The target was a nucleotidyltransferase domain-containing protein from Roseburia: MPVSISNILREYVKGIKNIFGCDYEKTILYGSYARGDNRLDSDIDIMILVKCDDDMIHQYMRAVRDFTYDINEKYDSEIMPIVKNAEHFKIWIPNYPFYNNVAKEGIEINV

The starting nanobody, numbered sequentially along its chain, was: EVQLVESGGGLVQPGGSLTLSCAASGFTFSDYVIAWYRQAPGKKRELVAGVYSDGSTFYMDSVKGRFTISRDNAKNSVYLQMNSLRAEDTAVYYCAAIPPDPFLDDYWGQGTLVTVSS

A model of the two together, with the target as the first chain:
Amino acid sequence: MPVSISNILREYVKGIKNIFGCDYEKTILYGSYARGDNRLDSDIDIMILVKCDDDMIHQYMRAVRDFTYDINEKYDSEIMPIVKNAEHFKIWIPNYPFYNNVAKEGIEINV
Amino acid sequence: EVQLVESGGGLVQPGGSLTLSCAASGFTFSDYVIAWYRQAPGKKRELVAGVYSDGSTFYMDSVKGRFTISRDNAKNSVYLQMNSLRAEDTAVYYCAAIPPDPFLDDYWGQGTLVTVSS
Repeated sequence: MPVSISNILREYVKGIKNIFGCDYEKTILYGSYARGDNRLDSDIDIMILVKCDDDMIHQYMRAVRDFTYDINEKYDSEIMPIVKNAEHFKIWIPNYPFYNNVAKEGIEINV
Repeated sequence: EVQLVESGGGLVQPGGSLTLSCAASGFTFSDYVIAWYRQAPGKKRELVAGVYSDGSTFYMDSVKGRFTISRDNAKNSVYLQMNSLRAEDTAVYYCAAIPPDPFLDDYWGQGTLVTVSS
């Protein structure tokens, strides 16, 4: 995990785990921060993998957006979350280039 | 309104063939990856085959060599030619549209039933 954003990401993922509870599976940092070619003002690209389906994900999304806004305001950051079903992500890794890149370049965030 | 409508399902004997169709409306069909899934009774829904916007295709091992996916962007349609059908191919078949932008939702059809039985 990049040192420059490690404290922000730890706080963020703890809050995300609280929102999703037992539906939470893992969080992956991807994009320029994961590659190490970021600028200071780059988006912090986050994939949140969950055990529930899209209908349930939509029910969580108000809480996710509100929490993401609060963290971004607090730290003047640009966290950009995507929430996806974990099994859908796994199935499509070989056949969806975006998911393939996340799987190859991403850093799992453990807190 | 986005719609994906599957058709062509039915009862067929082992070794037989069927062609499934998926007709799409309400979105920019040519930009999406279109996939067929299937769900047998009591089983998880599984990916079967897909066709990319550029026409290239992929297949799961269980159907490779027997199924052929194709698309016609002018008709906003995708087809699944199923040959050498087996009892284990019995399932509800769903068409899904996977967006090029991962921030957008997938679209799903309602399904069409394929039964392979003597």

All structures and binding effects described here were predicted by computation rather than measured in a laboratory.

The first step combined p.Phe58Leu in the binder's CDR2 with p.Ile98Val and p.Leu104Ile in CDR3, and was computed to be strongly unfavorable relative to the starting design. Phe58 had rested against target Trp92 and Asn95, and Ile98 against target Trp92 and Tyr96, while Leu104 only grazed target Lys84. The variant could not be placed reliably. Shrinking two hydrophobic side chains may have loosened the packing around the tryptophan.

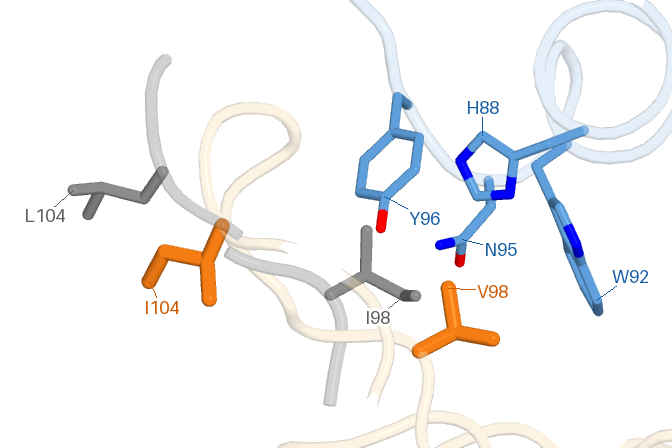
Close-up of p.Ile98Val and p.Leu104Ile with target His88, Trp92, Asn95 and Tyr96, showing old side chains in gray, new ones in orange and target residues in blue. Each close-up shows one of several predicted models, with close polar atoms joined by dashes; the description keeps to bonds found in a majority of the models.

Pairing p.Phe58Trp with p.Pro99Leu in CDR3 was also computed to be highly unfavorable. The mutations enlarged the ring lying against target Trp92 and Asn95 and replaced a proline whose backbone hydrogen-bonded to target Tyr96. No dependable model of the complex emerged, so crowding by the indole and a more flexible loop both remained possible causes.

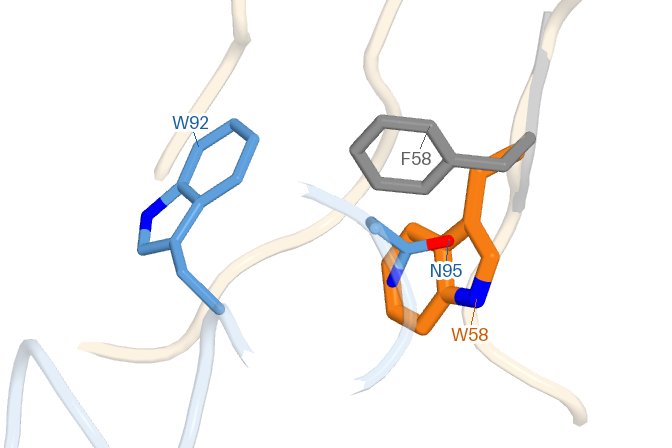
The p.Phe58Trp mutation, overlaid on the earlier pose, with target Trp92 and Asn95.

The next step, p.Phe58Ile with p.Pro102Phe, was computed to be unfavorable by a wide margin. In CDR3, Pro102 had nestled against target Ile82 and Phe98 and made a backbone hydrogen bond to target Lys84. The variant's position was uncertain. Phenylalanine may have been too bulky for the proline's place, although the binder also lost its aromatic ring at position 58.

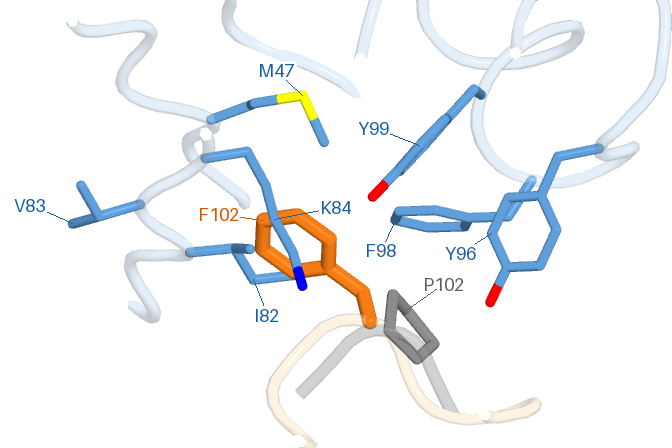
The p.Pro102Phe mutation, overlaid on the earlier pose, near target Ile82, Lys84, Phe98 and Tyr99.

Together, p.Phe58Asp and p.Asp106Arg were computed to be strongly unfavorable. Asp106 in CDR3 had sat close to the like-charged target Asp54, so arginine could in principle have relieved a repulsion. Aspartate at position 58, however, put a charge where a ring had covered target Trp92. Without a reliable binding geometry, the two effects could not be separated.

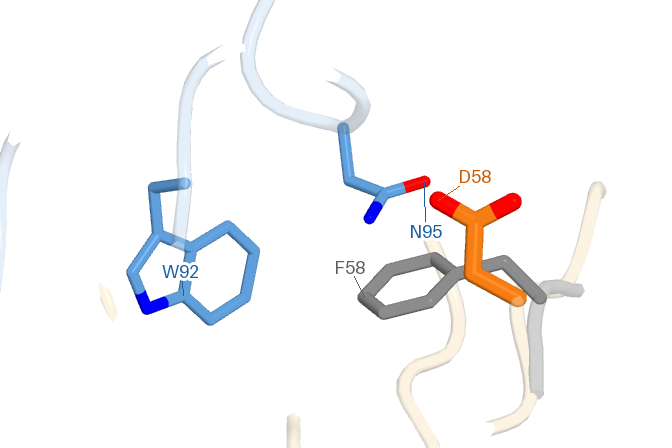
The p.Phe58Asp mutation, superimposed on the earlier pose, beside target Trp92 and Asn95.

Within CDR3, p.Ile98Arg and p.Phe103Ile were computed to be very unfavorable. Ile98 had supplied nonpolar contact with target Trp92 and Tyr96, and Phe103 with target Ile82. The new contacts could not be resolved, but burying a charged arginine is generally costly, and isoleucine offers less surface than phenylalanine.

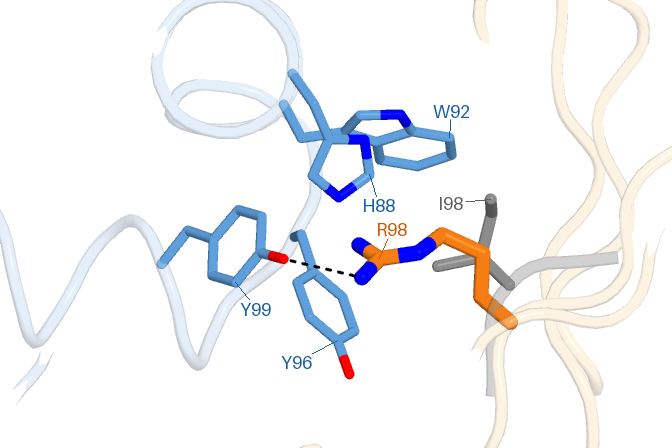
The p.Ile98Arg mutation with target His88, Trp92, Tyr96 and Tyr99.

Combining p.Val33Leu in CDR1 with p.Tyr52Phe in CDR2 was computed to be sharply unfavorable. Val33 had contacted target Trp92, while Tyr52 lay against target Asn95 and hydrogen-bonded to its backbone. The variant had no convincing placement. Although both mutations were conservative, the longer leucine or the missing hydroxyl could have disturbed a close fit.

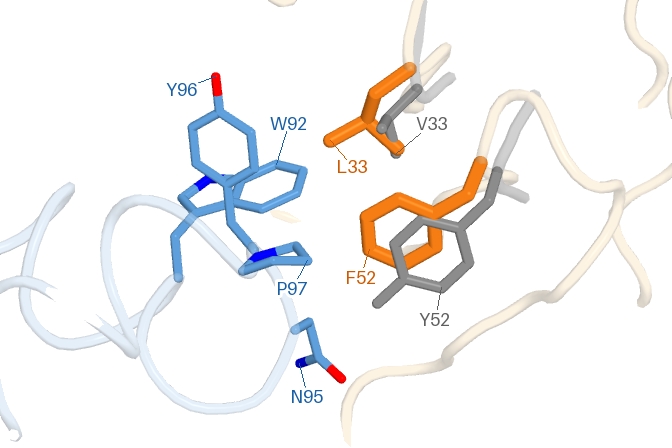
The p.Tyr52Phe and p.Val33Leu mutations with target Trp92, Asn95, Tyr96 and Pro97.

Still on the starting design, p.Thr57Ala in CDR2 and p.Asp106Asn in CDR3 were computed to be favorable, and both were carried forward. Asparagine removed the negative charge near target Asp54 and formed a hydrogen bond to target His88, although framework Tyr37 lost its packing against target Trp92. Binder position 57 made no lasting contact before or after. The neutral amide was therefore the likelier source of the gain, though it was not tested alone.

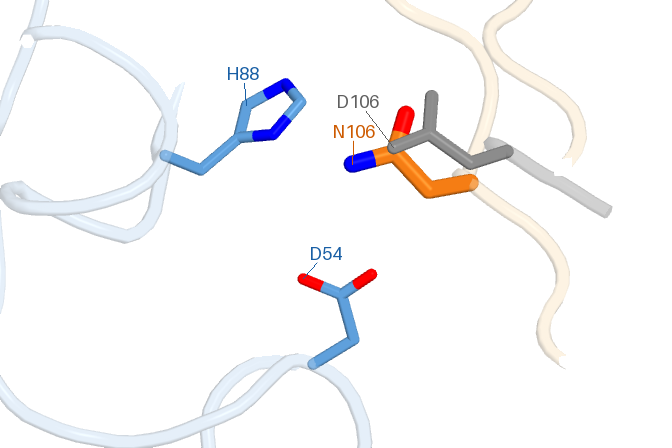
The p.Asp106Asn mutation with target Asp54 and His88.

Adding p.Tyr32Val in CDR1 and p.Ile98Leu in CDR3 was computed to be favorable, giving a new best design so far. Val32 lightly brushed target Trp92, whereas the tyrosine had made no consistent contact. Position 98 exchanged its packing against target Trp92 and Tyr96 for contact with target His88 and a backbone hydrogen bond to Trp92.

The binder also shifted. Its Val33 reached target Ile91, framework Arg45 formed a salt bridge with target Asp53, and framework Leu47 met target Glu87. Binder Ala35 and Leu47 stopped packing against target Trp92, and binder Tyr37 lost its hydrogen bond to that residue. The benefit may have come from this broader reseating.

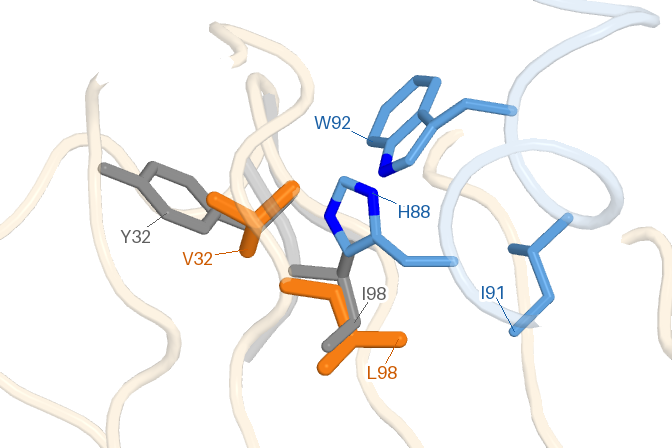
The p.Ile98Leu and p.Tyr32Val mutations with target His88, Ile91 and Trp92, the old binder overlaid on the new pose.

On that background, p.Ser56Asn in CDR2 with p.Pro99Val and p.Leu104Ile in CDR3 was computed to be favorable, and all three mutations were retained. Position 56 remained without a stable target contact. Val99 kept the backbone hydrogen bond to target His88 that proline had made in the shifted pose, while position 104 went from a backbone hydrogen bond with target Lys84 to a glancing contact. Binder Asn106 regained its hydrogen bond to target His88, and binder Leu98 ceased packing against that histidine. These exchanges did not clearly explain the gain, but removing proline may have let the loop settle better.

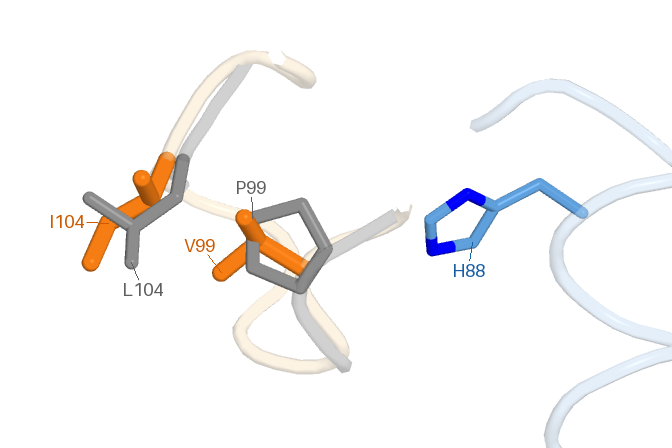
The p.Pro99Val and p.Leu104Ile mutations with target His88.

A step comprising p.Asp31Trp, p.Phe103Tyr and p.Asn106His was computed to be strongly unfavorable against the best design so far. Asp31 in CDR1 had only skimmed target Trp92, Phe103 had leaned on target Ile82, and Asn106 had hydrogen-bonded to target His88 and, through its backbone, to target Asp54. No trustworthy pose was obtained. All three side chains grew, so crowding was plausible, as was a poorly accommodated hydroxyl beside the nonpolar isoleucine.

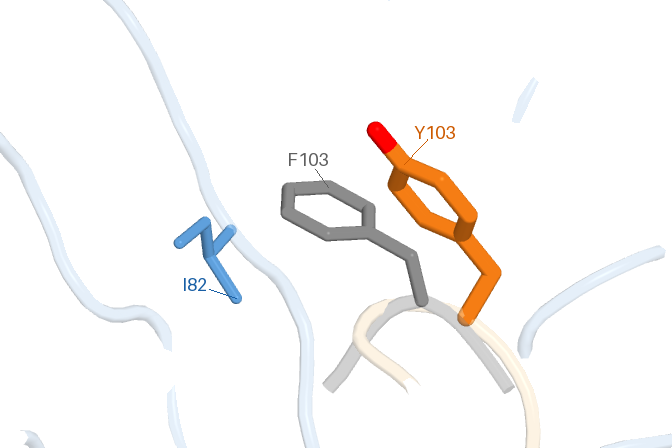
The p.Phe103Tyr mutation, overlaid on the earlier pose, beside target Ile82.

The combination of p.Val32Met and p.Pro102Leu was computed to be highly unfavorable. Val32 had made marginal contact with target Trp92, and Pro102 had fitted against target Ile82 and Tyr99. The variant's contacts could not be assigned. As with the earlier phenylalanine, the result was consistent with a need for compact, rigid proline at position 102, though neither replacement was made alone.

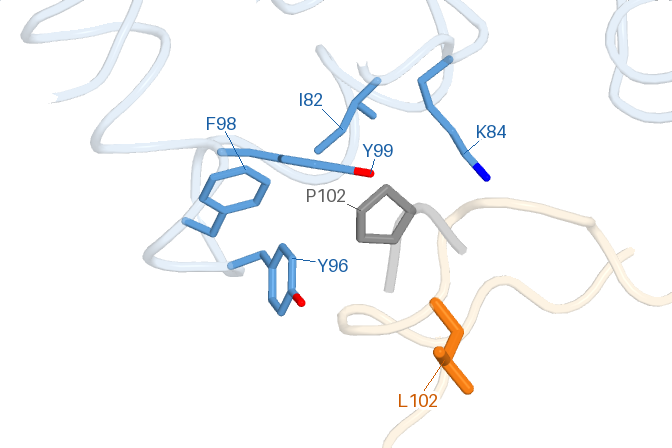
The p.Pro102Leu mutation, superimposed on the earlier pose, near target Ile82, Tyr96, Phe98 and Tyr99.

Introducing p.Pro100Phe and p.Asp105His into CDR3 was computed to be very unfavorable. Pro100 had packed against target Trp92 and Tyr96 with a backbone hydrogen bond to target Tyr99, and phenylalanine kept only the Tyr96 contact. Asp105 had touched target Asp54 and His58, hydrogen-bonding to the latter. His105 instead hydrogen-bonded to Asp54 and packed against it and target Lys84 and His88.

The binder moved, recovering framework contacts with target Trp92 but losing, among others, the salt bridge to target Asp53. Relief of the charge repulsion with target Asp54 apparently did not offset these losses.

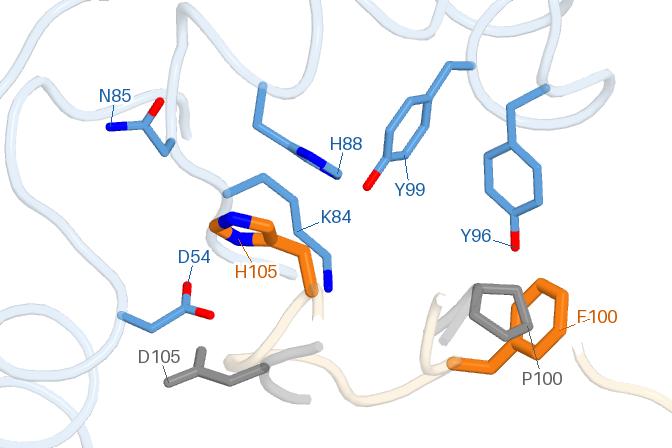
The p.Asp105His and p.Pro100Phe mutations with target Asp54, Lys84, His88, Tyr96 and Tyr99, the old binder overlaid on the new pose.

Next, p.Tyr52Phe with p.Leu98Ser was computed to be unfavorable by a large margin. Tyr52 had lain against target Ile91 and Asn95 and hydrogen-bonded to the Ile91 backbone. Leu98 had also contacted Ile91, alongside its backbone bond to target Trp92. The complex could not be modelled with confidence, but losing the tyrosine hydroxyl and the leucine's nonpolar bulk probably undermined the contacts around target Ile91.

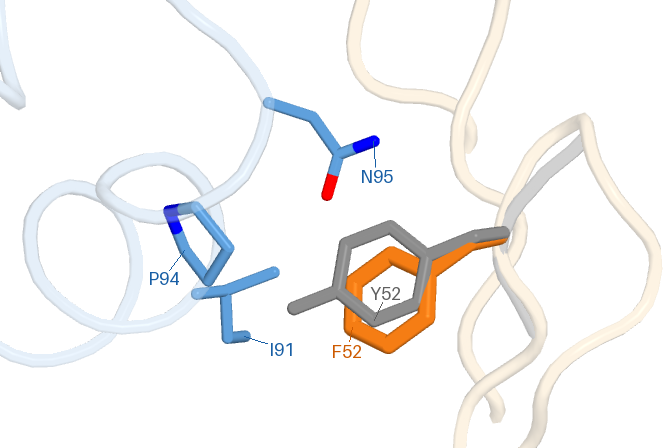
The p.Tyr52Phe mutation, overlaid on the earlier pose, with target Ile91, Pro94 and Asn95.

The reversions p.Val99Pro and p.Ile104Leu were computed to be strongly unfavorable. The backbone hydrogen bond at position 99 switched from target His88 to Tyr96, while position 104 still only grazed target Lys84. Binder Pro102 gained contact with target Phe98, but binder Leu98 left target Ile91, and binder Pro100 and Asn106 lost their hydrogen bonds to target Tyr99 and His88, respectively. Because Asn56 stayed in the binder, this step isolated the Val99 and Ile104 pair, which seemed to act by shaping the surrounding loop.

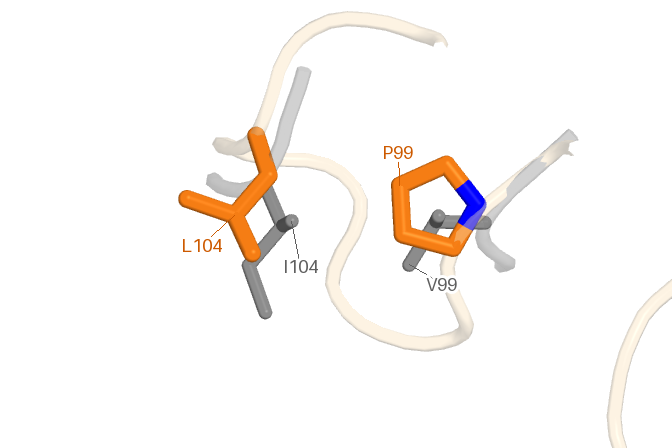
The p.Val99Pro and p.Ile104Leu mutations, with the old binder superimposed on the new pose.

Applied together, p.Val33Leu and p.Tyr52Ile were computed to be sharply unfavorable. Leu33 preserved valine's contacts with target Ile91 and Trp92. Ile52 still met target Asn95 but lost both the packing and the hydrogen bond to Ile91. Elsewhere, binder Leu47 gained contact with Ile91, and binder Leu98 lost its backbone bond to Trp92. Every replacement of Tyr52 had removed the hydroxyl and fared poorly, suggesting a role for its hydrogen bond, although each came with another mutation.

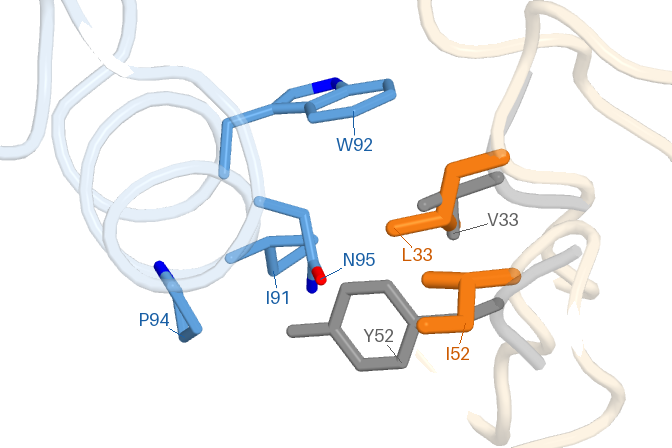
The p.Val33Leu and p.Tyr52Ile mutations with target Ile91, Trp92, Pro94 and Asn95.

The pair p.Pro100His and p.Asp105Leu was computed to be highly unfavorable. A polar ring replaced the proline that had fitted against target Trp92 and Tyr96, and leucine's side chain could not reproduce aspartate's hydrogen bond to target His58. Either change could have contributed, as no reliable structure was available. Removing the charge at position 105 again failed to yield a net benefit.

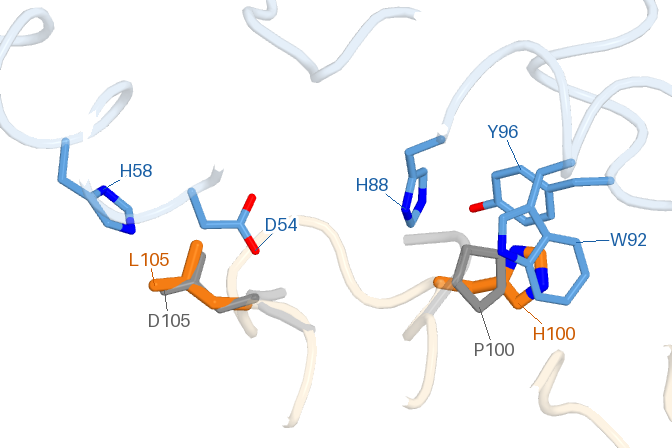
The p.Asp105Leu and p.Pro100His mutations, overlaid on the earlier pose, with target Asp54, His58, His88, Trp92 and Tyr96.

Restoring starting residues through p.Val32Tyr, p.Val99Pro and p.Ile104Leu was computed to be very unfavorable. Position 32 lost its light touch on target Trp92, the backbone of Pro99 bonded to target Tyr96 in place of His88, and position 104 stayed at the fringe of target Lys84. The binder shifted toward its original contacts, with Ala35 and Tyr37 returning to target Trp92 and Lys44 to target Glu87. It gave up those of Val33, Arg45 and Leu47 with target Ile91, Asp53 and Glu87, respectively. Since the double reversion had caused no such shift, position 32 appeared to influence how the binder sat.

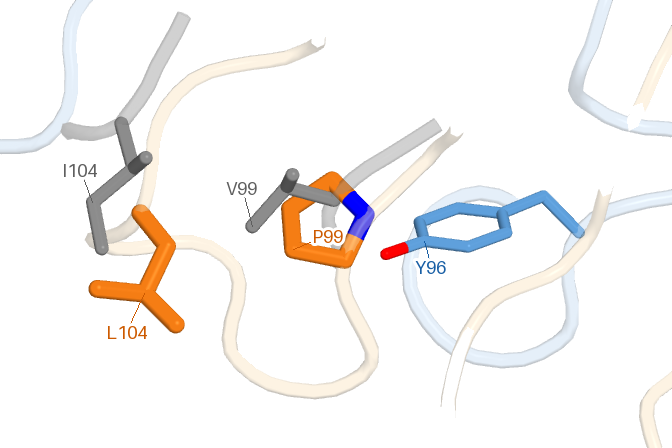
The p.Val99Pro and p.Ile104Leu mutations with target Tyr96, the old binder overlaid on the new pose.

A step combining p.Leu98Lys and p.Phe103Leu was computed to be strongly unfavorable. Leu98 and Phe103 had made hydrophobic contacts with target Ile91 and Ile82, respectively, and the variant's placement was unresolved. The result echoed the earlier pairing of arginine and isoleucine at these positions, suggesting that a charge at 98, loss of the ring at 103, or both were poorly tolerated.

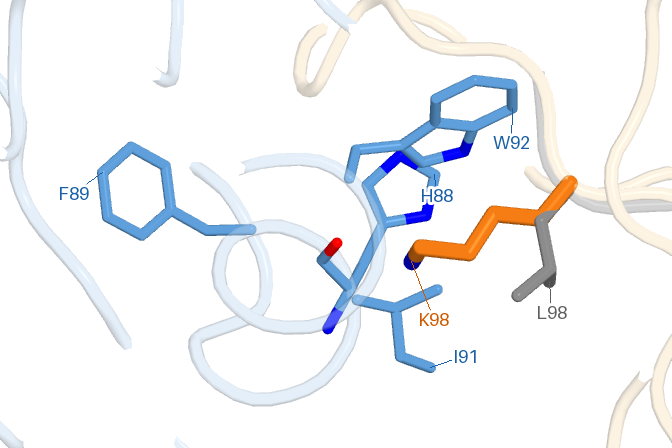
The p.Leu98Lys mutation, superimposed on the earlier pose, with target His88, Phe89, Ile91 and Trp92.

The best design overall carried p.Tyr32Val, p.Ser56Asn, p.Thr57Ala, p.Ile98Leu, p.Pro99Val, p.Leu104Ile and p.Asp106Asn. It was computed to be far more favorable than the start, with a confidently predicted interface. Its sequence was: EVQLVESGGGLVQPGGSLTLSCAASGFTFSDVVIAWYRQAPGKKRELVAGVYSDGNAFYMDSVKGRFTISRDNAKNSVYLQMNSLRAEDTAVYYCAALVPDPFIDNYWGQGTLVTVSS

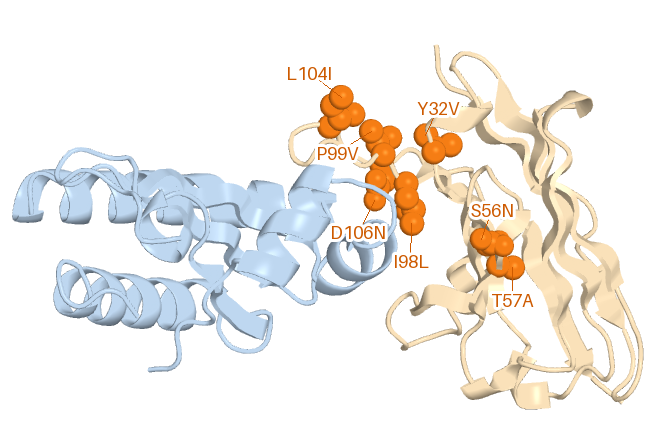
The whole final complex, with the target in pale blue, the binder in pale orange and side chains differing from the start as orange spheres.

The predictions favored a binder that surrounded the target's helical Ile91 and Trp92 with nonpolar and aromatic side chains: small Val33, Tyr52 with its hydroxyl, Phe58 and Leu98. In CDR3 they favored compact prolines at 100 and 102 against the target's aromatic residues, and Phe103 against target Ile82. The preferred polar contacts joined binder Arg45 to target Asp53, binder Asp105 to target His58, and a neutral amide at binder position 106 to target His88. Val32 and the Val99 and Ile104 pair were favored despite little direct packing, probably for their effects on orientation and loop shape.

The predictions argued against charged or small polar residues at binder position 98, bulkier residues at 33, 100 or 102, a return to Pro99 with Leu104, and replacement of Tyr52, Phe58, Phe103 or Asp105. Because every step changed several residues, these preferences were better supported as combinations than as rules for single positions.